# Tuning a minibinder against an actinomycete GAF domain protein

The starting design is a 66-residue helical minibinder, and its target is a GAF domain-containing protein from Actinomycetes.

Target: KTNLARFTGTMQGQRDIRSVAELITDGLTPLVGAQYGAFYLAEEGPQGTVLARISAYGGQGGTAAETAAEEGGRDGGRDGGGPARVRLGESLVGQAARSRRTVTVDDLPPDYATIGSGAGATHARSVLILPIALEEWLLGVMEFASVHPFSAVHRDLLEQFAEACGVNIGTLLANARTD

Starting design: MLDAIEVLKRYANELKEKNPEDYKKQMKMIEEFEEEIKKHPEDESENEIKFFKLLQELLEQIVKNA

Computed backbone of the complex, before any changes:
């Protein structure tokens, strides 16, 4: 019953949260000068919280955008199956989620994220990762990667957006539960 | 920035069936912003802040009408 409720919770609620995640990655990634953006939704499971990447923008060498767009687009990424999942504390994303604090790294190793464009592939050098929470409720994580450092202005705008996102996503998830 | 405006329009279209009045309001705001950018493309910081506010407003409307 509990497992069925998680999978068969409102289909409209599932589409609504995916639309919000896509709006976030599609809208904010270029705004802040990033070439890669991703949204991870926090899922509660029997072994604790897991962050599922349900939307991504710009991952030419990866499969994040296809995976996020295609629920189970294993062939995209094309080897591992469903959306990337990160446990709390794992990687930079999981660390931001556990700490509930923004994580910034400006000297990323070359294999952290590959950014592709029409002209060719390159590697992200900076990442900015922001947890999304409503009070004590961890709802998700936003991740942006760029070949340039993120400006203080863009970091400030993103932190303000993450606060607003927490309220809106919390409301959306609460409404989906009551359907 | 013009590509980003198209993102706003695409997601505003999700309101069209559920709440035509909110749809019209959001599209008007987005189109006015688009014209403002064309007139003053040099105001990058101000345009980014306004885009950010429009995105936040649109997200709120999508959630409200979900």
């Amino acid at each position: 019953k509990t497992n069925l409720a998680r999978f068969t919770g409102t289909m409209q609620g599932q589409r609504d949260i995916r639309s919000v995640a896509e709006l976030i990655t599609d809208g904010l990634t270029p705004l802040v000068g990033a070439q890669y953006g991703a949204f991870y939704l926090a899922e509660e499971g029997p072994q604790g919280t897991v962050l599922a990447r349900i939307s991504a923008y710009g991952g030419q060498g990866g499969t994040a955008a296809e995976t996020a767009a295609e629920e189970g687009g294993r062939d995209g990424g094309r080897d591992g199956g469903g959306p990337a999942r990160v446990r709390l504390g794992e990687s930079l994303v999981g660390q931001a989620a556990r700490s509930r604090r923004t994580v910034t790294v400006d000297d990323l190793p070359p294999d952290y994220a590959t950014i592709g464009s029409g002209a060719g592939a390159t590697h992200a050098r900076s990442v900015l990762i922001l947890p999304i929470a409503l009070e004590e409720w961890l709802l998700g994580v936003m991740e942006f990667a760029s070949v340039h450092p993120f400006s203080a202005v863009h970091r400030d705008l993103l932190e303000q957006f993450a606060e607003a996102c927490g309220v809106n996503i919390g409301t959306l998830l609460a409404n989906a539960r009551t359907d | 920035m013009l590509d980003a405006i198209e993102v706003l329009k695409r997601y505003a279209n999700e309101l069209k069936e559920k709440n035509p009045e909110d749809y019209k309001k959001q599209m008007k705001m987005i189109e006015e912003f688009e014209e403002e950018i064309k007139k003053h493309p040099e105001d990058e910081s101000e345009n980014e802040i306004k885009f950010f506010k429009l995105l936040q407003e649109l997200l709120e409307q999508i959630v409200k009408n979900a």

The binder lays helices 1 and 3 against a mostly helical surface. From helix 3, F51, F52, L55 and L59 cover a hydrophobic strip that includes target V20, L23, L28, L31 and F161, with E48 near one end and V63 near the other. From helix 1, R10 and Y11 reach target D26.

All structures and changes in binding here are computed, not measured. Each step mutates the template, meaning the best design so far, and is compared with it.

## 1. E14K, E48L, F52L and L58E

These four mutations together are predicted to weaken binding. L48 gives up the glutamate's hydrogen bond to target H154, and L52, smaller than phenylalanine, no longer reaches target L31 or L158. E58 puts a charge against hydrophobic target L23, while K14 only grazes target S19, as E14 does. Several of these could contribute, and none is kept.

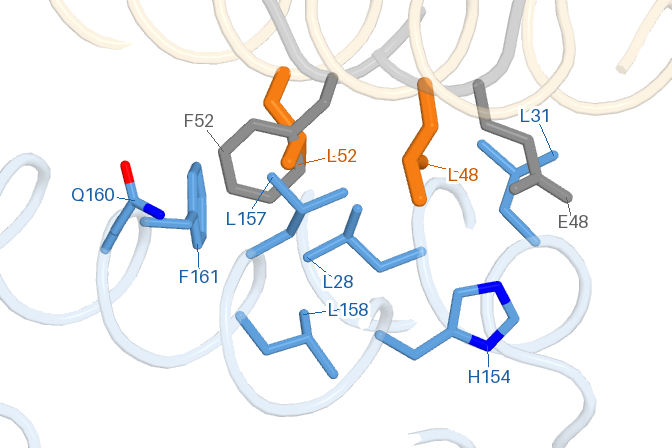
F52L and E48L near target L28, L31, H154, L157 and F161, with old side chains gray, new ones orange and target residues blue. Throughout, dashed lines are the polar contacts of just the one model drawn; a bond that most other predictions lack is treated as absent in the text.

## 2. Q56H

Q56H is predicted to strengthen binding. Like the glutamine, the histidine rests on target F161 and A164, but it also reaches C165 and hydrogen-bonds to N168 and the backbone of A164. A ring that both packs and offers polar nitrogens seems well suited to this border of the hydrophobic strip. H56 enters the template.

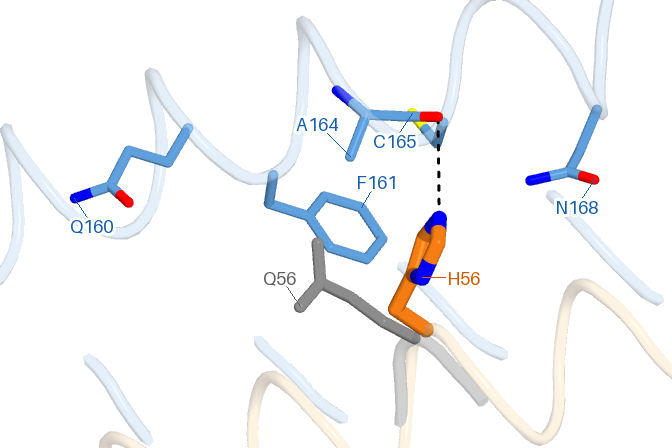
Q56H beside target F161, A164, C165 and N168.

## 3. K50E

With K50E, predicted binding is essentially unchanged. Neither side chain at this helix 3 position makes lasting contact with the target, which probably explains why reversing the charge matters so little. The template keeps K50.

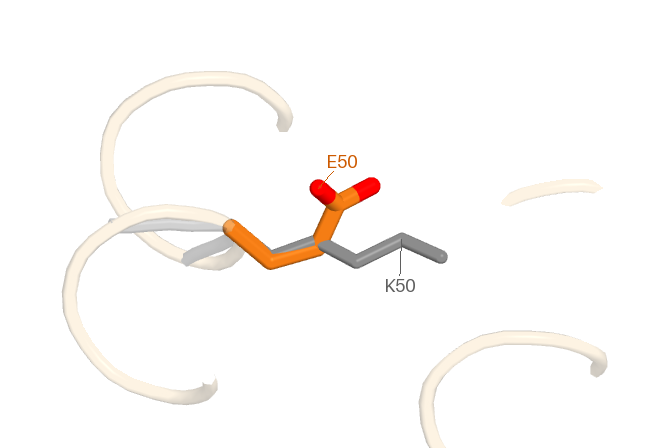
K50E, with no target residue close enough to draw.

## 4. M29K and H56I

M29K with H56I scores far below the template, and the binder cannot be placed reliably. Isoleucine cannot make the histidine's hydrogen bonds to target A164 and N168. M29, in helix 2, has no stable target contact, though a lysine there might disturb the binder's own packing. The effects cannot be separated, and both mutations are dropped.

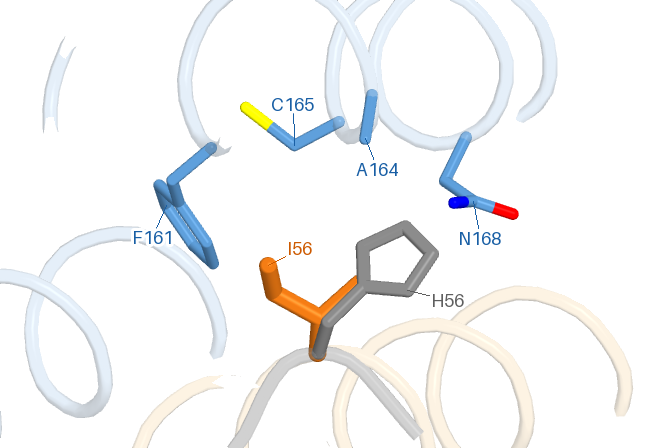
H56I laid onto the template's pose, near target F161, A164, C165 and N168.

## 5. E48A

On its own, E48A is predicted to impair binding severely, leaving no trustworthy pose. The glutamate lies against target L31 and H154 and hydrogen-bonds to the latter. Alanine has neither the reach nor the polar tip, suggesting that E48 anchors this end of helix 3. It stays.

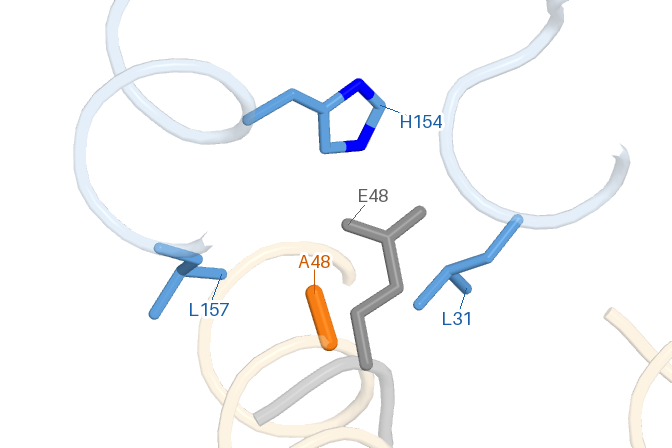
E48A beside target L31, H154 and L157.

## 6. Y11H and E48L

The calculation disfavors Y11H with E48L. H11 still touches target L23 but loses the tyrosine's packing on E22 and hydrogen bond to D26, and binder R10 loses its salt bridge to D26 too. L48 again trades target H154 for L157. Polar contacts thus fall away on both helices, and the template stands.

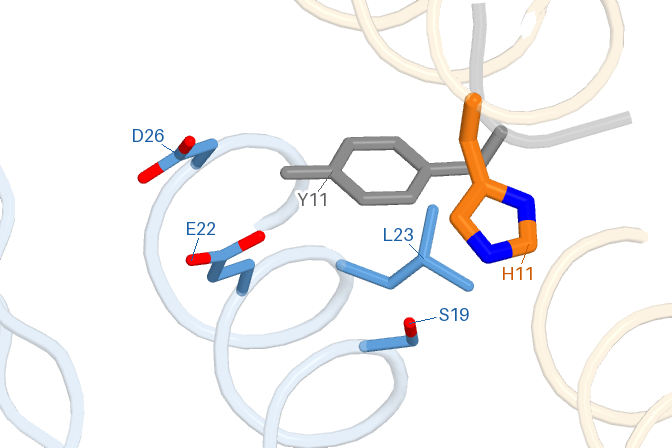
Y11H near target S19, E22, L23 and D26.

## 7. V63Y

V63Y is predicted to weaken binding sharply, and no dependable pose emerges. The valine, late in helix 3, nestles against target N168, T171 and L172. A tyrosine ring may simply be too large for that space, so V63 is retained.

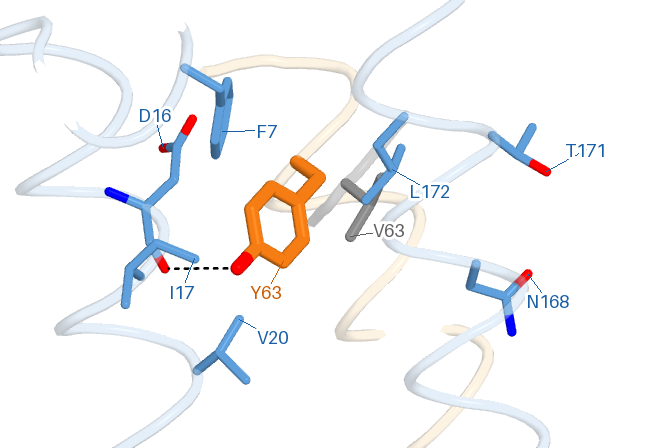
V63Y among target D16, V20, N168, T171 and L172.

## 8. F51S

F51S scores below the template. The phenylalanine covers target G27 and L31, whereas serine touches only L31. Glycine leaves an open patch that a flat ring can fill, and a small polar residue probably leaves it bare. Binder H56 also loses its hydrogen bond to target N168, and the mutation is discarded.

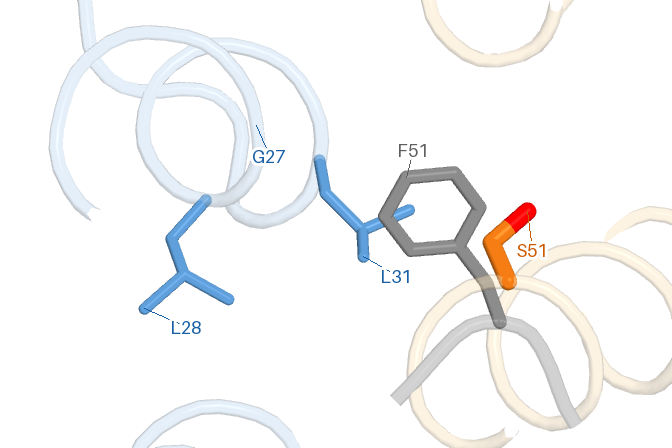
F51S facing target G27, L28 and L31.

## 9. A4S, Q26I, S45T and E60Q

This set is predicted to improve binding. Where A4 has no persistent contact, S4 sits against target G27 and hydrogen-bonds to its backbone. Binder I26 stays off the interface, T45 brushes target V153, and Q60, like the glutamate, only skims target N168. Binder F51 gains target L28, while Y11 loses its hydrogen bond to target D26. The serine offers the clearest explanation but is not tested alone. All four are carried forward.

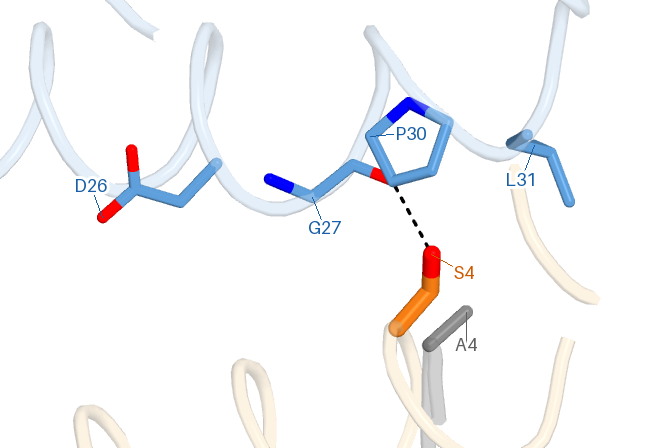
A4S beside target D26, G27, P30 and L31.

## 10. S4E and L59Y

S4E with L59Y is strongly disfavored by the calculation, which finds no convincing placement. Glutamate lacks the hydroxyl that serine can offer the backbone of target G27, and brings a negative charge near target D26. Tyrosine may crowd the site where L59 meets target V20, L23 and F161. Either could be responsible, and neither is adopted.

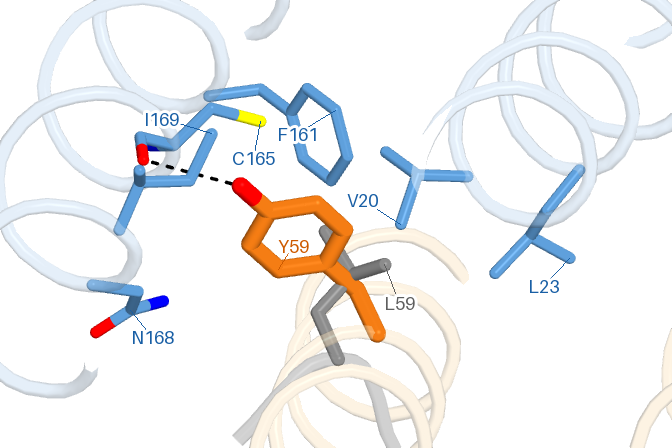
L59Y near target V20, L23, F161, C165 and N168.

## 11. Y11W and E48V

Y11W with E48V scores far below the template, and the binder docks differently. Position 11 leaves target S19, E22 and L23, including a hydrogen bond to E22, and lands on L31 and L157. Position 48 moves from target L31 and H154 to N168 and T171. Losing both polar side chains may remove what orients the binder on the strip. The template is unchanged.

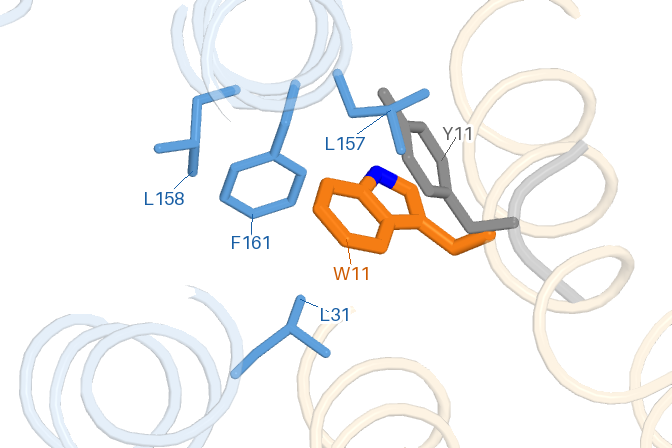
Y11W near target L31, L157, L158 and F161, with the old binder laid onto the new pose.

## 12. D3E

D3E scores about level with the template. The longer side chain, at the start of helix 1, reaches target P30 and hydrogen-bonds to Y57, where aspartate has no consistent contact. The new contacts do not explain the flat result, and D3 remains.

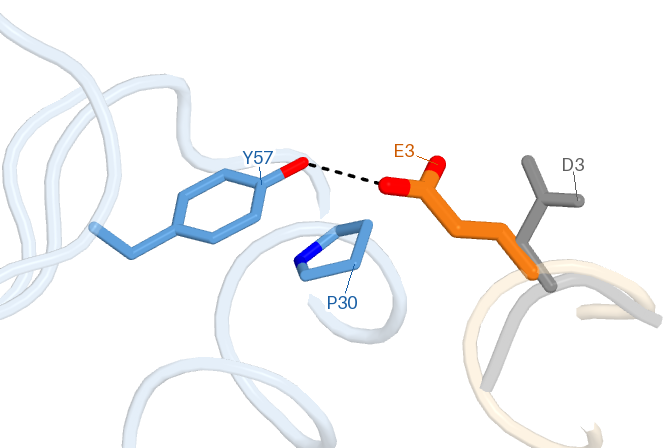
D3E beside target P30 and Y57.

## 13. E48W and V63T

Together, E48W and V63T are predicted to impair binding greatly, with no reliable pose. Tryptophan puts a bulky ring in place of the carboxylate that meets target H154. Threonine keeps valine's shape but brings a hydroxyl to the site by target T171 and L172. Both ends of the helix 3 contact change at once, so the cause is unresolved, and both mutations are set aside.

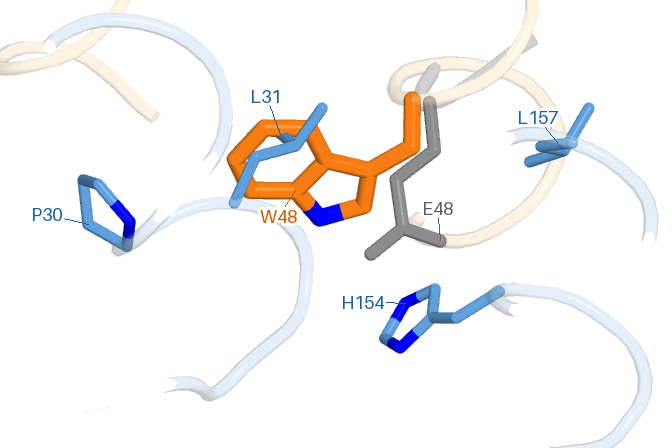
E48W laid onto the template's pose, near target P30, L31, H154 and L157.

## 14. E48A

Applied to the current template, E48A is again predicted to weaken binding, though less drastically than in step 5. A pose survives, with alanine only grazing target H154 and L157, and the hydrogen bond and L31 packing gone. The step 9 mutations may cushion the loss, but E48 is still preferred and is kept.

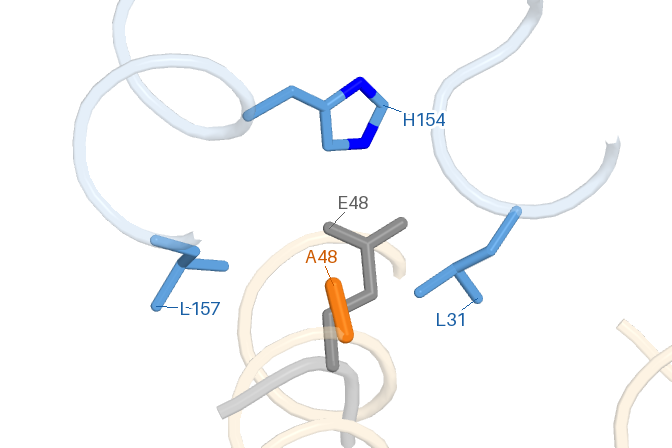
E48A next to target L31, H154 and L157.

## 15. V7A and A66S

The calculation favors V7A with A66S. A7 keeps valine's contact with target D26 but gives up G27. At the C-terminus, where alanine only brushes target D16 and L172, S66 hydrogen-bonds to N175. Binder D3 and I62 gain target P30 and V20 respectively, while Y11 loses E22. The new hydrogen bond or a closer fit of helix 1 could explain the gain, and both mutations are kept.

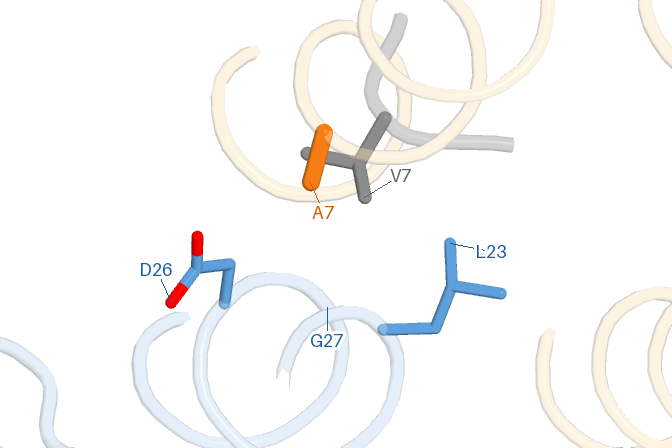
V7A facing target L23, D26 and G27.

## What the target wants

The best design is the one from step 15, and it scores far above the start. It carries A4S, V7A, Q26I, S45T, Q56H, E60Q and A66S, and its interface is predicted with confidence.

Final design: MLDSIEALKRYANELKEKNPEDYKKIMKMIEEFEEEIKKHPEDETENEIKFFKLLHELLQQIVKNS

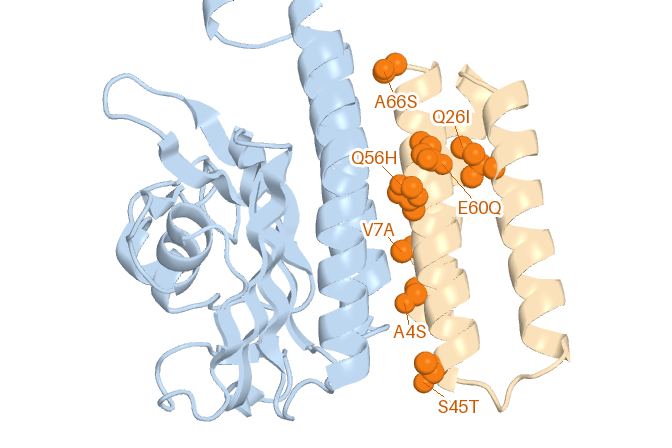
The final complex, with the target pale blue, the binder pale orange and side chains that differ from the start as orange spheres.

The predictions favor a hydrophobic face on helix 3: aromatic F51 over target G27, L28 and L31, aromatic F52 reaching L157, L158 and F161, and leucines at 55, 58 and 59 along L23, V20 and F161. Compact V63 sits by target N168 and T171.

Around that face, they favor polar side chains with specific partners. The best evidence, from single mutations, is for E48 at target H154 and H56 at target N168. Serines at 4 and 66, bonding to the target's G27 backbone and N175, and a small residue at 7 appear helpful, but only as parts of combinations. R10 pairs with target D26, and Y11 packs on target S19 and L23.

The calculation argues against trimming E48, a small polar residue at 51 and a bulky ring at 63. Every other replacement at 48 also fares poorly, as do those tried at 11, 52, 58 and 59, though always alongside other mutations. Reversing the charge at 50 or lengthening the acid at 3 makes little predicted difference.